# Fitting a minibinder to an AraC family regulator

This site mixes aromatic and aliphatic side chains with charged groups and exposed backbone. A binder must cover the oily patches without stranding polar groups away from water. The target is an AraC family transcriptional regulator from Bacillota, possibly a single domain of it, and the binder has 66 residues forming two helices. All structures and binding outcomes here are computed predictions, not laboratory measurements.

Target sequence: MSVFMFLASDKPLKEVKSSYEGDLNKIEISNNMYYSTSYAKDYSDKKYFSGLHWISAKLSAGQFINYLKEQLEVLNEIEIWNMWLESYGLASIKSVHISEVNINDFEFLDGSADTPICLIVKK

Starting binder: HKLTEAEKRQKLDFYLFAQSRHDYLQRRLADALEEGAPESEVQLIRSRIADTIQAREDYEAELAAQ

Folding the sequences together gives this model.
């Protein structure tokens, strides 16, 4: 299974470097998206793209929610995309307000689907 | 099904992302082993690494069939 996870936004996102300091919940967010920019642009009209890496939503979605809260102080929404190697066609798009988001909303990032999946997290 | 040029480009980007994910997971594995993480957490990371290897192999097989 290959997961192509990225964030899309109207302004550059803050990068997060991964390190292991006694827990496995560390995420990585990188604005170097040259390897996925052409594919991301097929699905999103946002100007900026960032790669997302984590081990699993169970471990990392709490940290990720806190990250999103911080970024949404200056952004109105952030798109979170998951794509699978053989996933083509129209995307499944859902939205949630940051005040209502929970760890379960990010479990789709651990799996695969026949089509791209996007969660829009709104301020 | 024969891949279009656009589909080939998308699969290449996907392949390169899988390489980046593999590198991330190898760093997480090395750190977990150094810190003595529980075996269940080490096996989760190894399972994710196996998934990235399988994705690379699937891409290479599909390209070879073109």
């Amino acid at each position: 299974m290959s997961v192509f996870m990225f964030l899309a936004s109207d302004k550059p996102l803050k990068e997060v470097k991964s390190s292991y300091e006694g827990d496995l919940n560390k995420i990585e967010i990188s604005n170097n998206m040259y390897y996925s920019t052409s594919y991301a642009k097929d699905y999103s009209d946002k100007k900026y793209f960032s790669g997302l890496h984590w081990i699993s939503a169970k471990l990392s979605a709490g940290q990720f929610i806190n990250y999103l809260k911080e970024q949404l102080e200056v952004l109105n929404e952030i798109e979170i995309w998951n794509m699978w190697l053989e996933s083509y066609g129209l995307a499944s798009i859902k939205s949630v307000h940051i005040s209502e988001v929970n760890i379960n909303d990010f479990e789709f990032l651990d799996g695969s689907a026949d089509t791209p999946i996007c969660l829009i997290v709104k301020k | 099904h024969k891949l279009t040029e656009a589909e080939k480009r998308q699969k290449l980007d996907f392949y390169l992302f899988a390489q980046s994910r593999h590198d991330y997971l190898q760093r997480r594995l090395a750190d977990a082993l150094e810190e003595g993480a529980p075996e269940s957490e080490v096996q989760l990371i190894r399972s994710r690494i196996a998934d990235t290897i399988q994705a690379r192999e699937d891409y290479e097989a599909e390209l070879a069939a073109q």

Each mutant is made from the baseline, the best binder so far.

## Asp13 to Tyr

Problem: Binder Asp13 touches target Ser36 and hydrogen-bonds to the backbone of target Tyr39. What does tyrosine do here?

Solution: It is predicted to diminish binding and is dropped. No reliable pose emerges, but a bulky ring may fit this polar spot poorly.

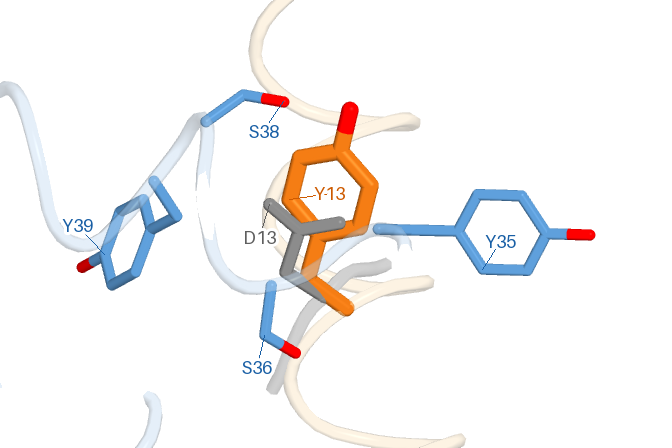
Asp13 to Tyr, with the old side chain gray, the new one orange, and target residues including Ser36 and Tyr39 blue. In every panel, a dashed line is a polar contact in that particular model; only those that persist from model to model count as bonds in the text.

## Lys11 to Leu and Phe14 to Tyr

Problem: Binder Lys11 grazes target Leu85, while Phe14 nestles among target Phe4, Tyr39, Met83, Trp84 and Leu85. How do leucine and tyrosine compare?

Solution: Predicted binding is about the same, so the baseline stays. Leu11 rests on target Leu85, and Tyr14 hydrogen-bonds to the backbone of target Trp84 and Leu85. Its lost contacts with target Ser2, Val3 and Tyr39 may offset those gains.

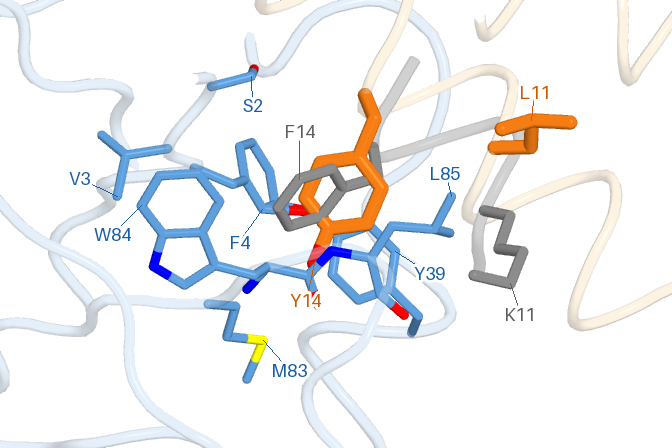
Lys11 to Leu and Phe14 to Tyr, near target Phe4, Trp84 and Leu85.

## Phe17 to Tyr and Asp51 to Phe

Problem: Binder Phe17 lies against target Val3, Phe4, Met5, Tyr35 and His53, and Asp51, on the second helix, meets target Met1. What follows when both change?

Solution: The modelled interaction gets much weaker, and the pair is discarded. The placement is uncertain, and neither substitution can be blamed alone.

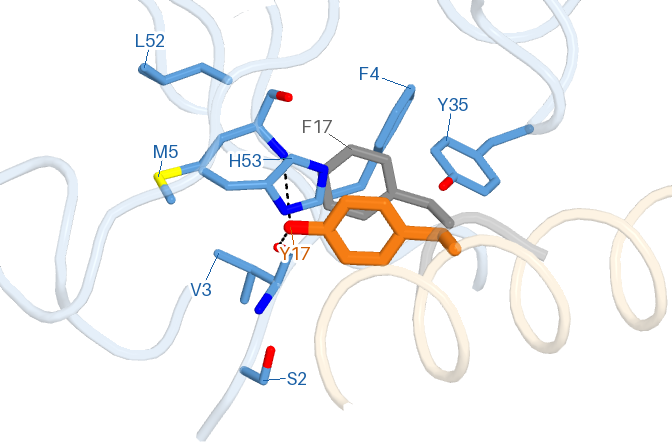
Phe17 to Tyr, near target Phe4, Met5 and His53.

## Arg27 to Tyr

Problem: Binder Arg27 forms a salt bridge with target Glu28. How does a neutral ring fare?

Solution: The mutant is predicted to bind far worse, with no dependable pose. Arginine stays, its positive charge probably being what suits the glutamate.

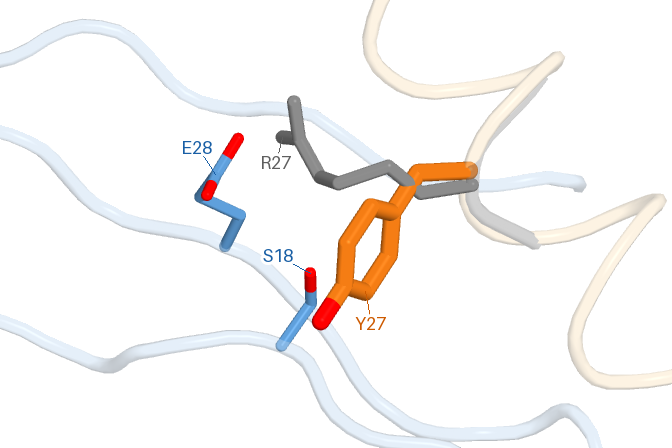
Arg27 to Tyr, overlaid on the baseline pose near target Ser18 and Glu28.

## Ser20 to Pro

Problem: Binder Ser20 touches target Tyr35 and hydrogen-bonds to target His53. What is the effect of proline?

Solution: It is predicted to diminish binding sharply and is rejected. The pose is unresolved, but proline lacks the hydroxyl and likely distorts the first helix.

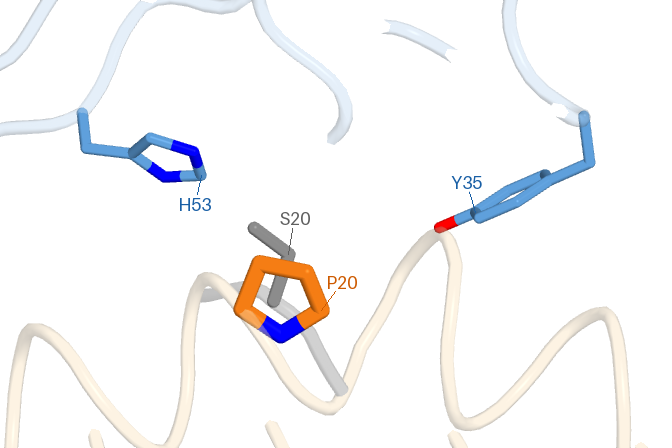
Ser20 to Pro, near target Tyr35 and His53.

## Leu16 to Lys

Problem: Binder Leu16 leans on target Tyr35. What happens with lysine?

Solution: The modelled interaction gets far weaker, with no clear placement, so leucine stays. A charged tip may suit the aromatic neighbour less than a branched hydrocarbon does.

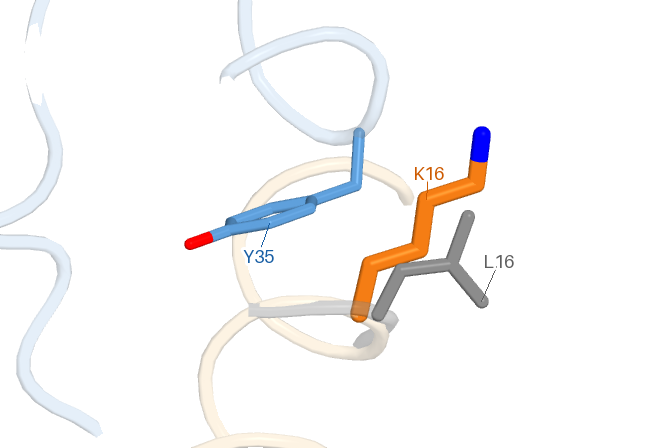
Leu16 to Lys, overlaid on the baseline pose near target Tyr35.

## Tyr24 to Leu and Leu25 to Ala

Problem: Binder Tyr24 contacts target Ser18, Glu28, His53 and Trp54 and hydrogen-bonds to the backbone of target Lys26. Leu25 only brushes target Ile55. What if both shrink?

Solution: The mutant is predicted to bind much worse and is set aside. It has no trustworthy pose. Losing tyrosine's contacts is a plausible cause, though the pair does not isolate it.

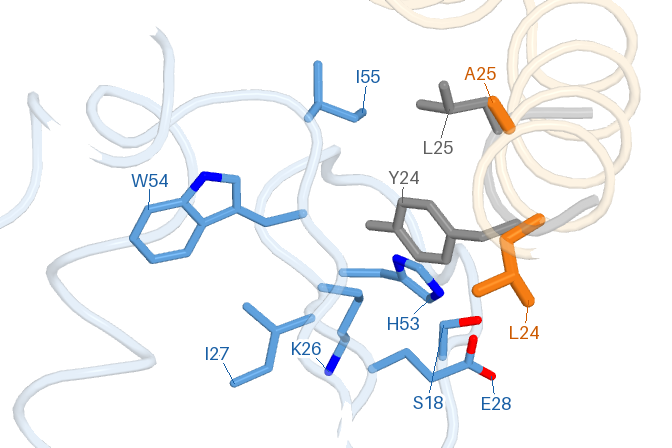
Tyr24 to Leu and Leu25 to Ala, overlaid on the baseline pose near target His53, Trp54 and Ile55.

## Phe17 to Asn and Asp31 to Ser

Problem: Binder Phe17 covers the target strand from Val3 to Met5, and Asp31 touches target Tyr20. How do two small, neutral polar residues perform?

Solution: Together they are predicted to diminish binding greatly, and neither is kept. No firm pose results. Asparagine may cover the oily strand poorly, though serine could contribute too.

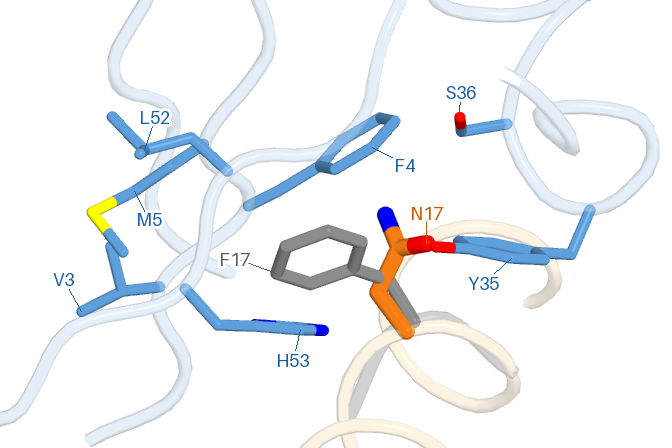
Phe17 to Asn, overlaid on the baseline pose near target Val3, Phe4 and Met5.

## Tyr24 to Ser

Problem: Binder Tyr24 lies on target His53 and Trp54 and reaches the backbone of target Lys26. What does serine, another hydroxyl bearer, do?

Solution: The modelled interaction gets much weaker, without a settled pose, and tyrosine remains. Serine, like leucine, probably cannot supply both the broad surface and the distant hydrogen bond.

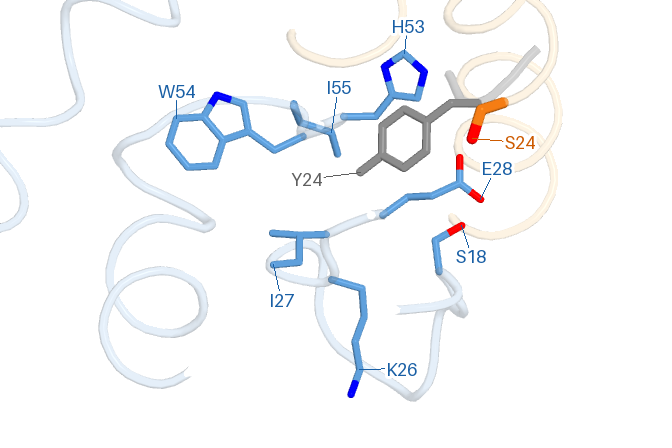
Tyr24 to Ser, overlaid on the baseline pose near target Lys26, His53 and Trp54.

## Arg21 to Lys

Problem: Binder Arg21 rests against target His53 and hydrogen-bonds to the backbone of target Trp54. How does a different positive side chain compare?

Solution: The mutant is predicted to bind better and becomes the baseline. Lys21 keeps the histidine contact but loses the hydrogen bond, so the contacts do not explain the gain.

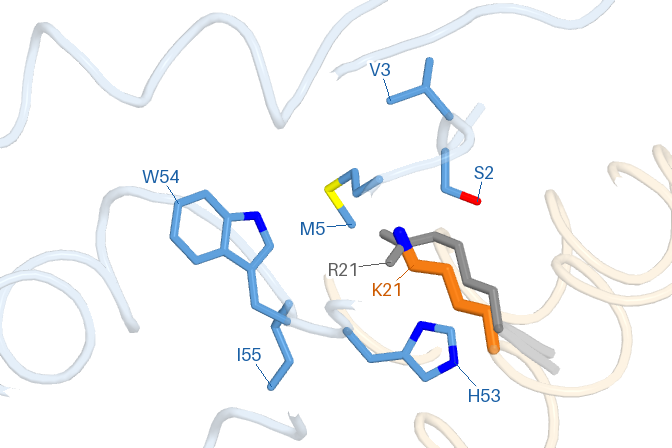
Arg21 to Lys, near target His53 and Trp54.

## Phe14 to Leu and Arg27 to Leu

Problem: Binder Phe14 now touches target Leu85, while Arg27 engages target Ser18, Tyr20 and Glu28. What does leucine at both positions do?

Solution: The pair is predicted to diminish binding severely and is dropped, its placement unclear. Losing the ring, the salt bridge or both could be responsible.

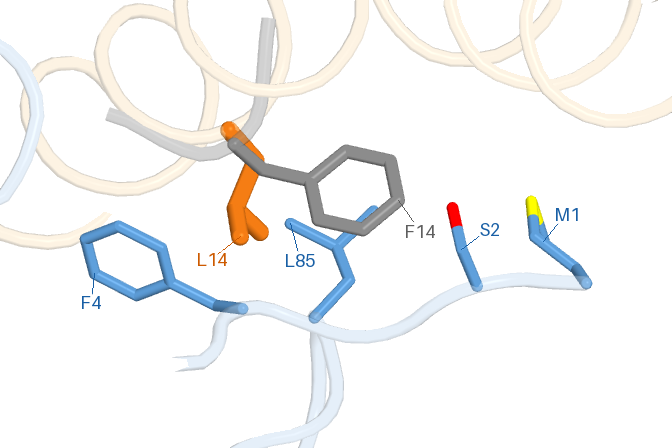
Phe14 to Leu, overlaid on the baseline pose near target Phe4 and Leu85.

## Gln10 to Arg and Phe17 to Tyr

Problem: Binder Gln10 touches target Tyr39, and Phe17 sits against target Phe4, Met5, Tyr35 and His53. What comes of changing both?

Solution: The modelled interaction gets stronger, and both are carried forward. Arg10 keeps its contact and hydrogen-bonds to target Tyr88. Tyr17 still covers the strand while hydrogen-bonding to target His53 and the backbone of target Met5 and Leu52. Either substitution may drive the gain. Since tyrosine is accommodated here, Asp51 to Phe becomes the likelier cause of the earlier loss.

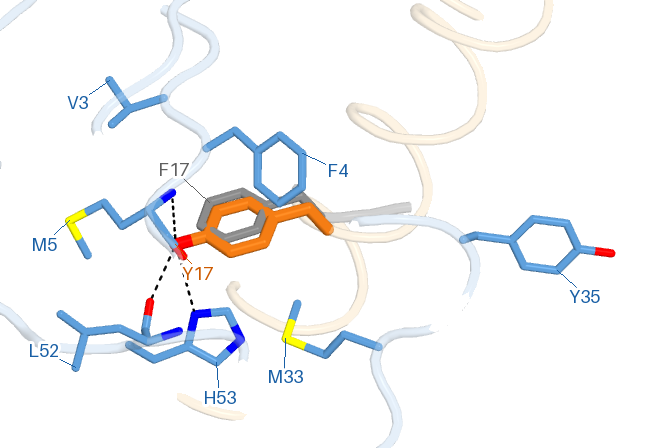
Phe17 to Tyr, near target Met5, Leu52 and His53.

## Arg28 to Met

Problem: Binder Arg28 hydrogen-bonds to the backbone of target Ser19 and touches target Leu24 and Ile55. How does uncharged methionine fare?

Solution: It is predicted to boost binding and joins the baseline. Met28 lies against target Ser19, Tyr20 and Leu24. A flexible nonpolar chain probably suits this loop, even though binder Tyr17 and Arg27 lose hydrogen bonds to target Met5 and Ser18, respectively.

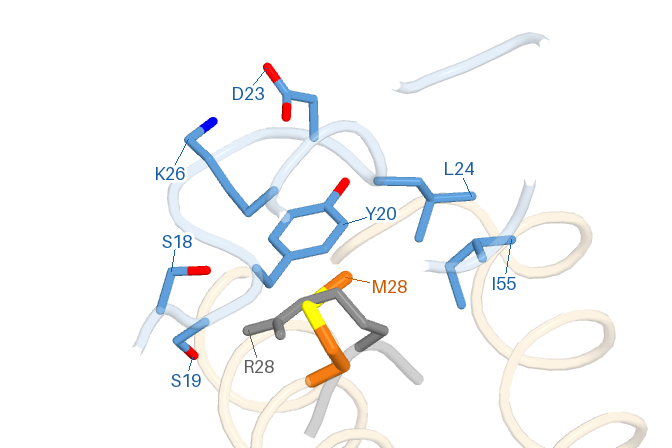
Arg28 to Met, near target Ser19, Tyr20 and Leu24.

## Leu44 to Gln

Problem: Binder Leu44, on the second helix, meets target Ile55. What does an amide do here?

Solution: The mutant is predicted to bind far worse and lacks a credible pose, so leucine stays. Glutamine is presumably too polar a partner for isoleucine, and may also disturb packing between the binder's helices.

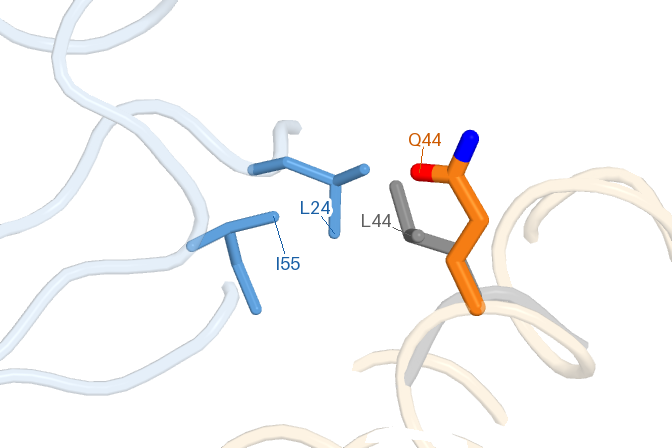
Leu44 to Gln, overlaid on the baseline pose near target Leu24 and Ile55.

## Tyr24 to Ser on the current baseline

Problem: Binder Tyr24 still contacts target Lys26, Glu28, His53 and Trp54. How does serine fare now that nearby binder residues have changed?

Solution: The modelled interaction again gets far weaker, with an uncertain pose, and tyrosine is retained. The intervening substitutions apparently cannot make up for its ring and reach.

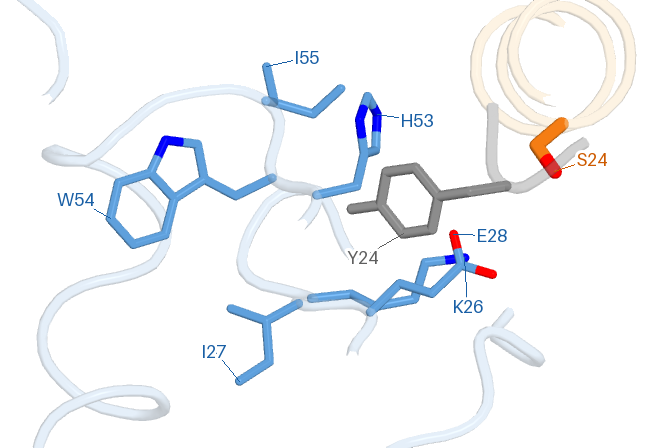
Tyr24 to Ser, near target Lys26, His53 and Trp54.

## Arg9 to Asn

Problem: Binder Arg9 lightly contacts target Ser38. What changes with asparagine?

Solution: Predicted binding is essentially unchanged, and the baseline stands. Asn9 also just skims that serine, which suggests a peripheral position, although binder Arg10 loses its hydrogen bond to target Tyr88.

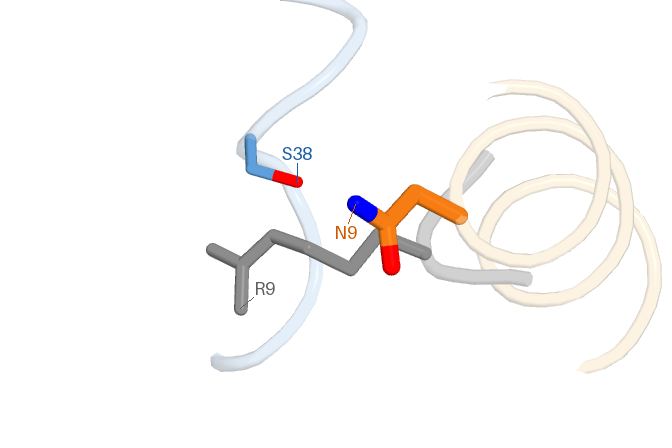
Arg9 to Asn, near target Ser38.

## Asp13 to Asn and Ala55 to Gln

Problem: Binder Asp13 touches target Phe4 and hydrogen-bonds to the backbone of target Ser38 and Tyr39. Ala55 grazes target Ser2. What do two amides bring?

Solution: The mutant is predicted to bind much worse and is rejected. Asn13 bonds to the backbone of target Ser36 instead, Gln55 rests on target Ser2, and binder Met28 loses contact with target Leu24. A carboxylate may suit the backbone of that target helix better, consistent with Asp13 to Tyr, but Gln55 could share the blame.

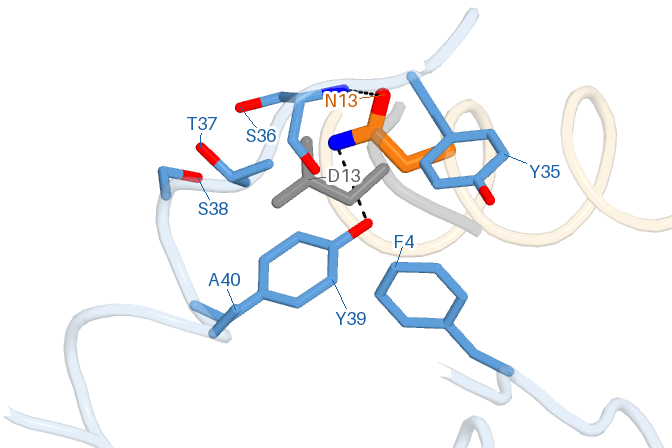
Asp13 to Asn, near target Ser36, Ser38 and Tyr39.

## What this target wants

The best design carries Gln10 to Arg, Phe17 to Tyr, Arg21 to Lys and Arg28 to Met, and is predicted to bind far better than the start, with a confidently modelled interface.

Final binder: HKLTEAEKRRKLDFYLYAQSKHDYLQRMLADALEEGAPESEVQLIRSRIADTIQAREDYEAELAAQ

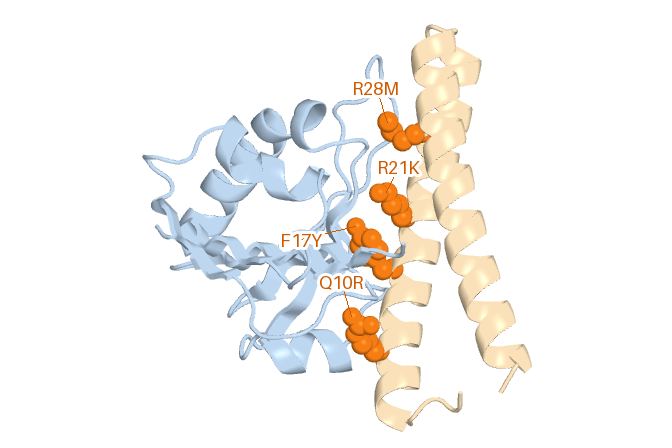
The final complex, with the target pale blue, the binder pale orange and the substituted side chains as orange spheres.

The predictions favor an aromatic stripe along the binder's first helix: Phe14 near target Trp84, where tyrosine also seems tolerated, Tyr17 across target Val3 to Met5, and Tyr24 against target His53 and Trp54. Around it they favor well-matched polar groups: Arg10 by target Tyr88, Asp13 at the backbone of target Ser38 and Tyr39, Ser20 and Lys21 by target His53, and positive Arg27 opposite target Glu28. Nonpolar chains are preferred at binder Leu16, Met28 and Leu44.

They argue against shrinking the aromatics, most clearly Tyr24, and against replacing Asp13, removing the charge of Arg27, placing proline at position 20, or making Leu16 or Leu44 polar.